# Reading a nanobody interface, edit by edit

The starting design is a 126-residue nanobody (VHH) modelled against a DUF503 domain-containing protein from Armatimonadota. It sits across a helix and a neighbouring strand of this target.

Target sequence: MHIGTLTIVLYLHDTESLKDKRQIIKSLIETTRNKFNISIAEIDDLDKWRKATLGVACVANEVAHVNRVLDKVLDVIESNPAVDVGEVALEML

Starting design: EVQLVESGGGLVQPGGSLRLSCAASGRPLSKNAMAWYRQAPGKGRELVAGIFRSGGTNYADSVKGRFTISRDNAKNTLYLQMNSLRPEDTAVYYCVAARFVGGDLTIDPDGPGTYWGQGTLVTVSS

Co-folded model of the target and the binder:
């Protein structure tokens, strides 16, 4: 059993309220969760209008499969025009 | 997939300067943490300088104030400006691209999504 995690920092440059941020992040999480067999949530910066930190977890029987899934997850998140991706940390547990 | 080709190495006198370049293809440089590593004869690979996706930089203590890492996203090229060169800077210099950093915000040279160039030799000798 192999478990991989991403910690993804996001910047939202044009939001004017916490409500605006929450709508963007909720949509991003729902879209990403629907495309992949993963766990995903906002895990930090919840009170920030222009920043969010996401956590992602993937479980599989091969490290290579976990890495491929997490790589594609990042591609989907990076393609969203409402966010700019900052640092991305990957850990294998 | 990322392909990295270094250039700009050569022979230089102590106190001289060189500028290394790393041309990247495939994934844009802006989508990676980038670094320069070096390996002197008979020694292991060591980090020289890194530049993160955010633009933040770090340097080995031995090169601080002398070396500057930078990137040109339009040319998809990473640079290392090396000034006040010393004989101990003699090494093969490698460009490294990493899509992911570790949980401690370090670039793992052997991590997933990490790519290496072939290296360029810098020799500092009188």
């Amino acid at each position: 059993m192999h478990i991989g995690t991403l910690t993804i920092v996001l910047y939202l440059h044009d939001t004017e309220s916490l409500k605006d941020k929450r709508q963007i992040i909720k949509s991003l999480i729902e879209t990403t969760r629907n495309k992949f067999n993963i766990s995903i949530a906002e895990i930090d910066d919840l009170d920030k209008w222009r920043k969010a930190t996401l956590g992602v977890a993937c479980v599989a029987n091969e490290v290579a499969h976990v890495n491929r899934v997490l790589d594609k997850v990042l591609d989907v998140i990076e393609s969203n025009p409402a966010v700019d991706v900052g640092e991305v940390a990957l850990e294998m547990l | 997939e990322v392909q990295l080709v270094e250039s700009g190495g050569g022979l230089v006198q102590p106190g001289g300067s060189l500028r290394l370049s790393c041309a990247a293809s495939g994934r844009p440089l802006s989508k990676n943490a980038m670094a320069w590593y070096r390996q002197a004869p008979g020694k292991g690979r060591e980090l020289v300088a890194g530049i993160f996706r955010s633009g933040g930089t770090n340097y080995a203590d031995s090169v601080k104030g002398r070396f500057t890492i930078s990137r040109d996203n339009a040319k998809n090229t990473l640079y290392l400006q090396m000034n006040s060169l010393r004989p101990e800077d003699t090494a093969v210099y490698y460009c490294v691209a990493a899509r992911f950093v570790g949980g401690d915000l370090t670039i793992d040279p052997d991590g997933p999504g990490t790519y290496w160039g072939q290296g360029t030799l810098v020799t500092v000798s009188s």

Numbering runs sequentially along each chain, without an antibody scheme. The binder's Arg27 (CDR1), Arg53 (CDR2) and Arg99 (CDR3) meet acidic residues on the target helix. In CDR3, Phe100 rests on a hydrophobic patch, Val101 lies along the strand, and Pro112 touches target Asn67 and Leu90. Phe52 and Ser54 of CDR2 meet target Glu87.

Every structure and binding outcome here is computed, not measured. Each design is made from, and compared with, the best so far, called the parent sequence.

## 1. V101F

Binder Val101 forms backbone hydrogen bonds with target Val88 and Leu90 and touches Ala89. The verdict on V101F is reduced predicted binding. The variant has no reliable placement on the target, so its contacts are unknown, but a rigid ring may fit poorly beside the strand.

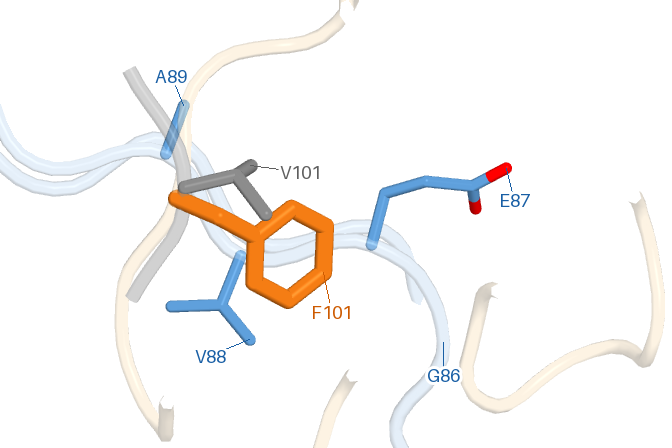
V101F near target Glu87, Val88 and Ala89, with the old side chain gray, the new one orange and target residues blue. The close-ups each come from a single predicted structure, whose polar contacts are dashed; the text follows the consensus of the predictions, so the two can differ.

## 2. A98Q + T106E

These edits replace Ala98 and Thr106 in CDR3, neither of which steadily touches the target. Following the pair, the binder is predicted to bind more weakly. Its position becomes uncertain, and the old contacts do not explain the loss.

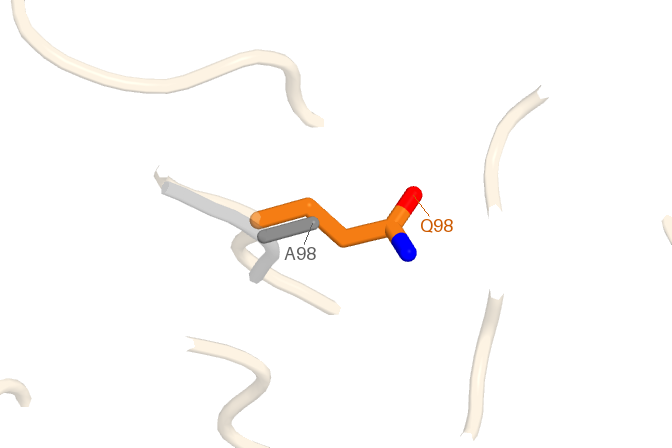
A98Q, with no target residue close enough to be drawn.

## 3. R99G

Binder Arg99 forms salt bridges with target Asp71, Asp75 and Glu78, hydrogen-bonds to the Asp71 backbone, and leans on Asp71 and Leu74. The R99G variant is expected to bind far less tightly than the parent sequence. No dependable complex emerges. Glycine has no side chain, which probably leaves the acidic helix without a central partner.

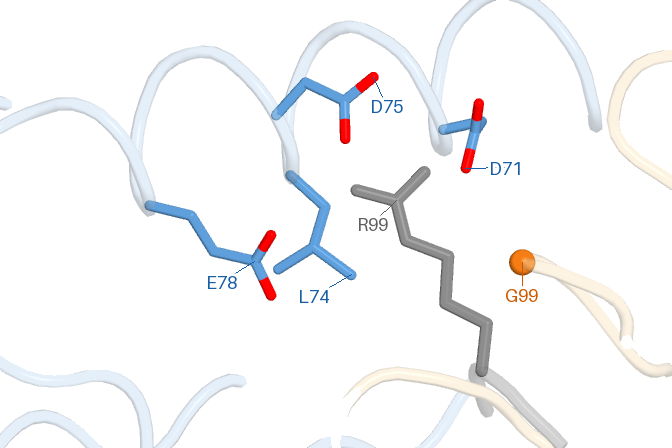
R99G beside target Asp71, Leu74, Asp75 and Glu78.

## 4. F100M

The ring of binder Phe100 sits among target Leu6, Leu74, Val88 and Leu90. Once F100M is introduced, the modelled interaction weakens, and the binding geometry is unresolved. Methionine is also hydrophobic, but its flexible chain probably covers this patch less well than a flat ring.

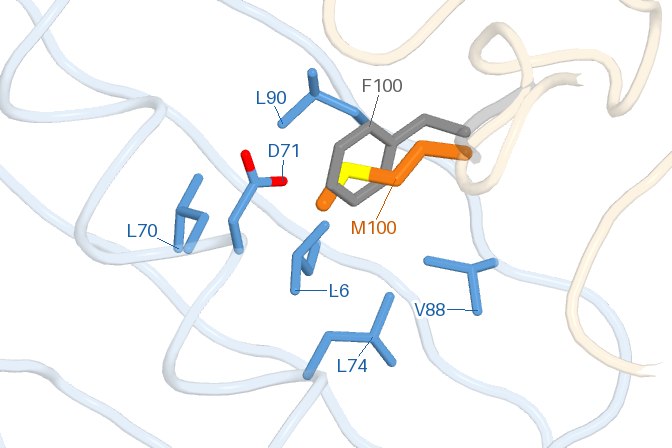
F100M among target Leu6, Leu74, Val88 and Leu90.

## 5. K31I + G102R

Lys31 in CDR1 only grazes target Glu78, while Gly102 in CDR3 brushes target Ala89 and Leu90. The computed verdict on K31I + G102R is reduced binding, with no trustworthy arrangement of the two proteins. Removing a positive charge near Glu78 or adding bulk beside the strand could each be responsible.

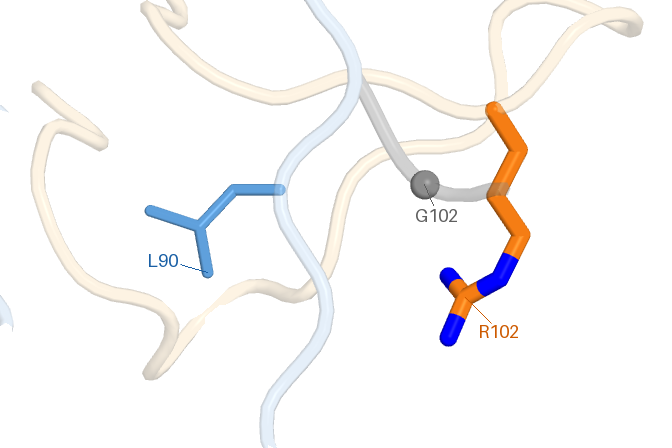
G102R near target Leu90, with the variant laid onto the parent sequence's pose.

## 6. K31F + G103P

This design puts phenylalanine at binder Lys31, on the fringe of target Glu78, and proline at CDR3 Gly103, which skims target Ala89, Leu90 and Glu91. Following these edits, the binder is predicted to bind much more weakly and cannot be placed with confidence. Proline might restrict the loop's backbone unfavourably, but its effect cannot be separated from that of K31F.

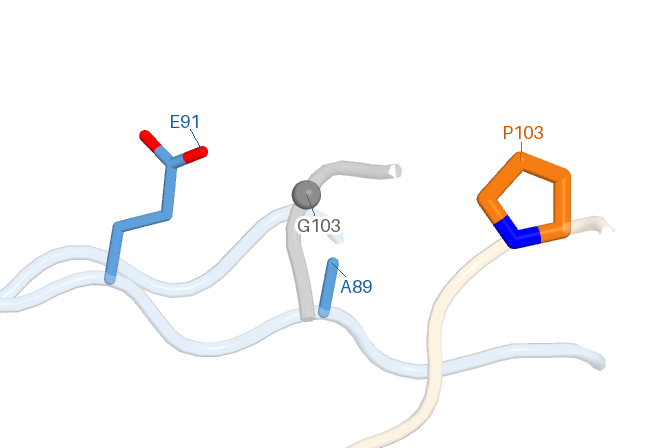
G103P near target Ala89 and Glu91, with the variant overlaid on the parent sequence's pose.

## 7. R99Y

Tyrosine replaces binder Arg99, the partner of target Asp71, Asp75 and Glu78. This variant is predicted to bind far less tightly than the parent sequence, and no clear binding mode appears. Tyrosine offers bulk and a hydroxyl but cannot form salt bridges, which suggests that filling the space is not enough.

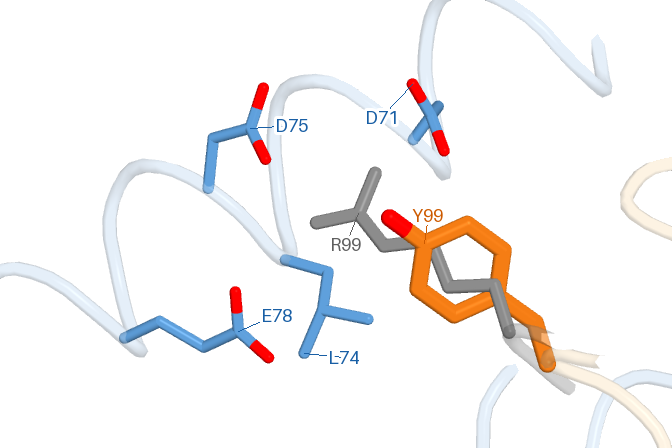
R99Y near target Asp71, Leu74, Asp75 and Glu78, with the variant superimposed on the parent sequence's pose.

## 8. V101L

This edit adds a carbon to binder Val101, which pairs with the backbone of target Val88 and Leu90 and rests against Ala89. Once V101L is introduced, the predicted interaction strengthens greatly, and this design becomes the parent sequence.

Leu101 makes the same contacts as valine, so these alone do not explain the gain. Leucine branches farther from the backbone and may sit more comfortably against the strand, without the bulk of phenylalanine's ring.

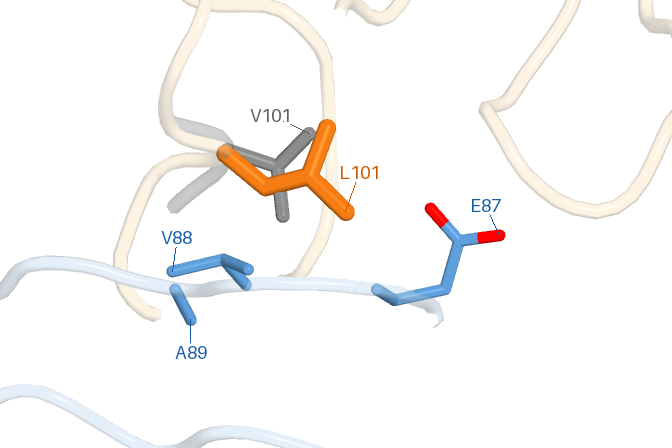
V101L alongside target Glu87, Val88 and Ala89.

## 9. G102Y

Binder Gly102 makes only glancing contact with target Ala89 and Leu90. The verdict on G102Y is sharply reduced predicted binding, with no well-defined complex. There may be little room for a large side chain here, or the loop may need backbone angles that glycine adopts most easily.

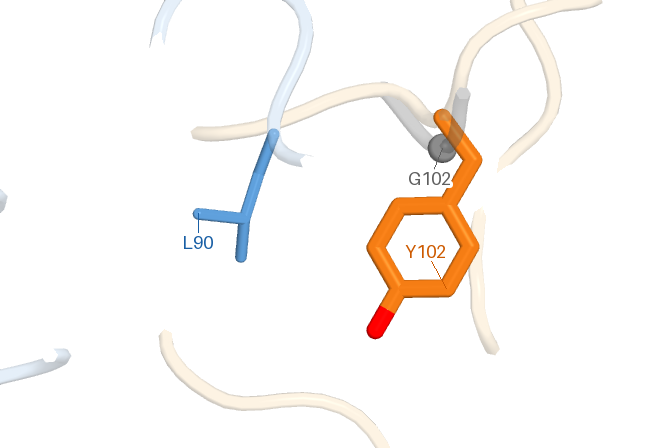
G102Y next to target Leu90.

## 10. R99K

Lysine keeps the positive charge with which binder Arg99 engages target Asp71, Asp75 and Glu78. Following R99K, the binder is expected to bind far more weakly, and its placement is unreliable. Charge alone seems insufficient. Arginine's broad guanidinium group can share hydrogen bonds among separated acceptors, which lysine's shorter chain and compact amine may fail to span.

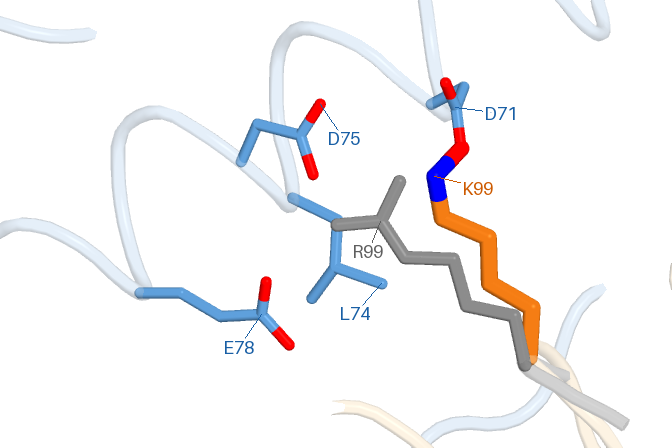
R99K facing target Asp71, Leu74, Asp75 and Glu78.

## 11. G103M

Binder Gly103 lightly brushes target Leu90 and Glu91. The G103M variant is predicted to bind about as tightly as the parent sequence, which stays as it is. Met103 now lies against target Glu91, while binder Leu101 loses its contact with target Ala89. The gain and loss may roughly cancel.

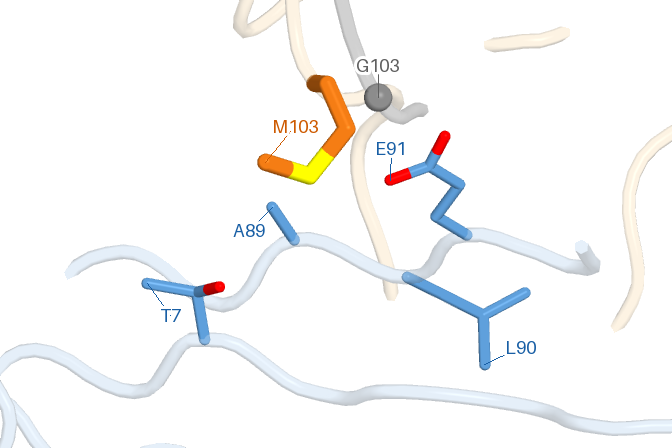
G103M near target Thr7, Ala89, Leu90 and Glu91.

## 12. R99N + G102F

Binder Arg99 bridges the acidic residues of the target helix, and binder Gly102 just reaches target Ala89 and Leu90. Once R99N + G102F is introduced, the modelled interaction weakens greatly, leaving no reliable contacts to inspect. Either edit could suffice: asparagine is short and neutral, and phenylalanine resembles the tyrosine of design 9.

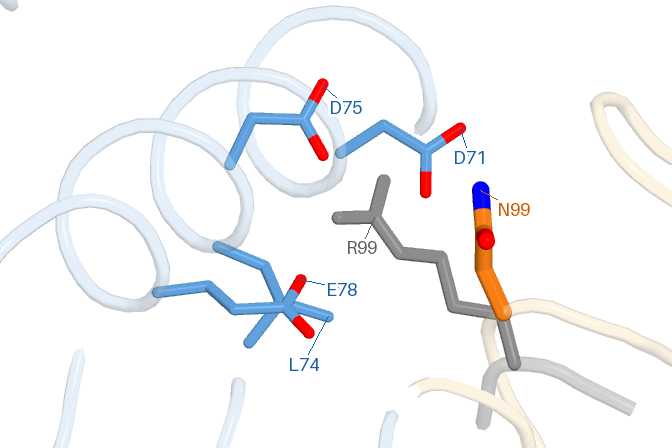
R99N beside target Asp71, Leu74, Asp75 and Glu78.

## 13. F52W + R99S

Phe52 in CDR2 rests against target Glu87, while binder Arg99 pairs with target Asp71, Asp75 and Glu78. The computed verdict on F52W + R99S is greatly reduced binding, without a settled orientation. Losing arginine is a plausible cause given the other edits at position 99, so this design says little about tryptophan at 52.

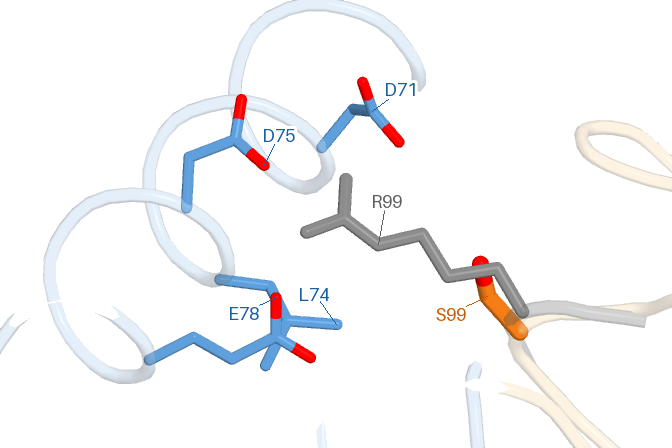
R99S near target Asp71, Leu74, Asp75 and Glu78, with the variant laid onto the parent sequence's pose.

## 14. L101W

Binder Leu101 hydrogen-bonds through its backbone to target Val88 and Leu90 and touches Ala89. Following L101W, predicted binding is far weaker, and no convincing complex results. Together with V101F, this suggests that aromatic side chains are too bulky here and may disturb the backbone pairing.

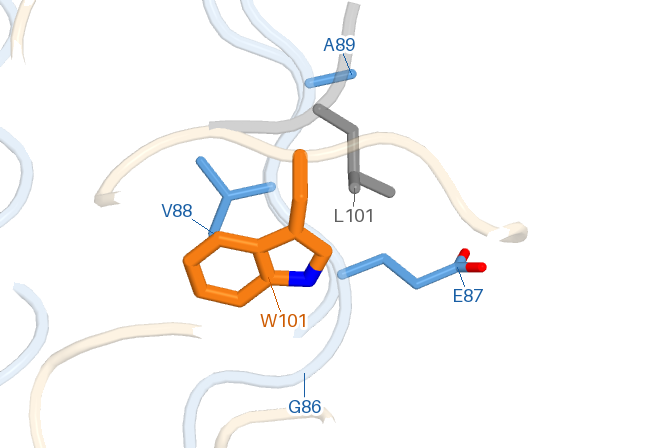
L101W alongside target Gly86, Glu87, Val88 and Ala89.

## 15. R53H

In the parent sequence, Arg53 of CDR2 forms a salt bridge with target Glu78 and lies against Gly86. The R53H variant is expected to bind much less tightly, and where it sits is uncertain. Histidine is shorter and mostly uncharged at neutral pH, so it probably cannot maintain the salt bridge.

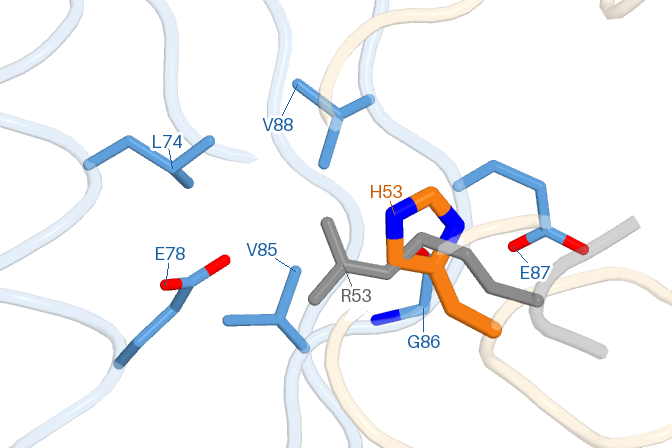
R53H near target Glu78, Val85, Gly86 and Glu87.

## 16. F100Y

This edit adds a hydroxyl to binder Phe100, whose ring touches target Leu6, Asp71, Leu74, Val88 and Leu90. Once F100Y is introduced, the predicted interaction strengthens, and the edit joins V101L in the parent sequence.

Tyr100 keeps the hydrophobic contacts and gains a hydrogen bond to target Asp71, although binder Pro112 no longer touches target Asn67. Tyrosine probably suits this site because the ring covers the nonpolar patch while the hydroxyl finds a partner at its polar rim.

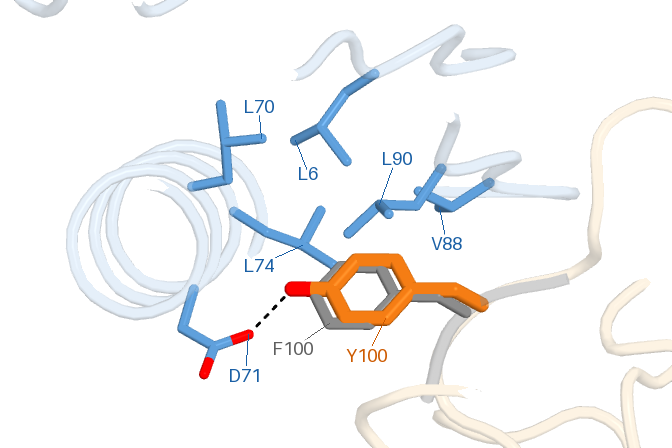
F100Y among target Leu6, Asp71, Leu74, Val88 and Leu90.

## 17. Y100V + L101I

Binder Tyr100 covers the hydrophobic patch and hydrogen-bonds to target Asp71, while its neighbour Leu101 pairs with the target strand. The verdict on Y100V + L101I is much reduced predicted binding, with no credible placement. Valine lacks both ring and hydroxyl, and isoleucine branches close to the backbone as the original Val101 does. Either change may contribute.

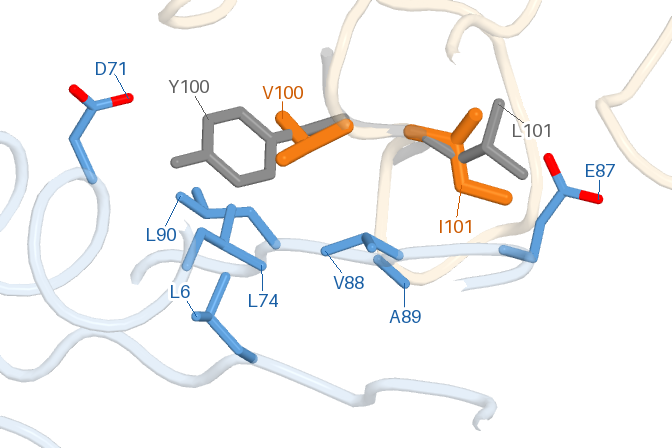
Y100V + L101I near target Leu6, Asp71, Leu74, Val88, Ala89 and Leu90.

## 18. F52L + G103M

Binder Phe52 leans on target Glu87, and binder Gly103 grazes target Leu90 and Glu91. Following F52L + G103M, the binder is predicted to bind more strongly, and both edits are kept.

Leu52 preserves the Glu87 contact, Met103 meets Glu91, and binder Leu105 now also touches Glu87. A smaller residue at 52 may let CDR3 settle closer. G103M alone makes little difference in design 11, but that parent sequence lacks Tyr100 and F52L is not tested alone, so the credit belongs to the pair.

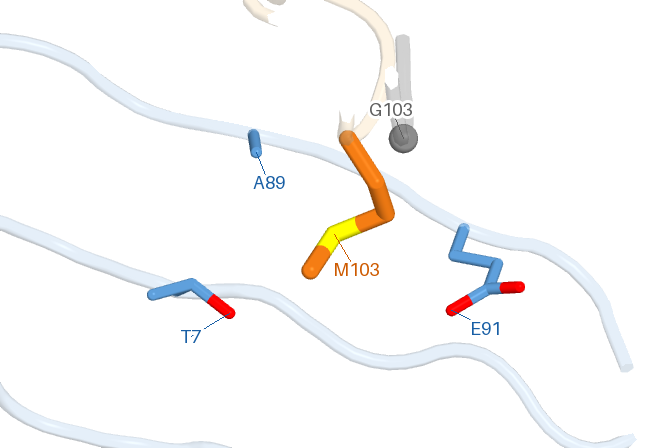
G103M beside target Thr7, Ala89 and Glu91.

## What the predictions favour

The best of the series is design 18, carrying F52L + F100Y + V101L + G103M. Its interface is modelled with confidence, and its predicted binding is far better than that of the starting design.

Final design: EVQLVESGGGLVQPGGSLRLSCAASGRPLSKNAMAWYRQAPGKGRELVAGILRSGGTNYADSVKGRFTISRDNAKNTLYLQMNSLRPEDTAVYYCVAARYLGMDLTIDPDGPGTYWGQGTLVTVSS

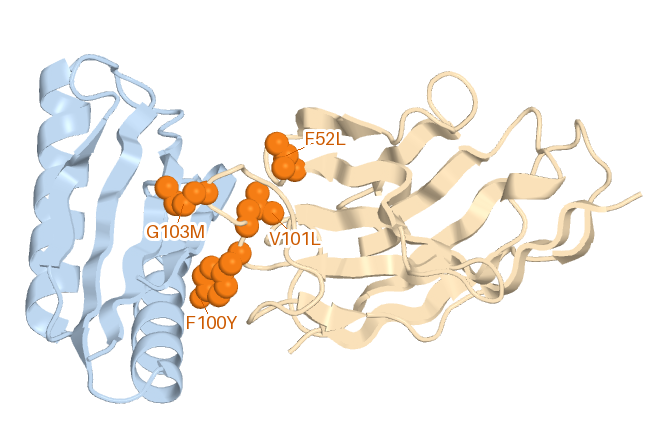
The whole final complex, with the target pale blue, the binder pale orange and side chains that differ from the start as orange spheres.

Against the target's acidic helix, the predictions favour arginine at binder position 99, spanning Asp71, Asp75 and Glu78, and at 53, pairing with Glu78. For the adjoining hydrophobic patch they favour an aromatic ring at binder position 100, preferably tyrosine, which also hydrogen-bonds to target Asp71. Along the strand they favour leucine at binder position 101, its backbone paired with target Val88 and Leu90, followed by glycine at 102.

Around this core, binder Leu52 and Met103 are favoured together, against target Glu87 and Glu91 respectively. Binder Arg27, Ser54, Leu105 and Pro112 also touch the target, but their preferences are untested.

The predictions argue against replacing Arg99, even with lysine, against histidine at 53, against removing the ring at 100, and against aromatic bulk at 101 or 102. They favour a binder that brings arginines to the acids, a ring to the hydrophobic patch and an uncrowded backbone to the strand.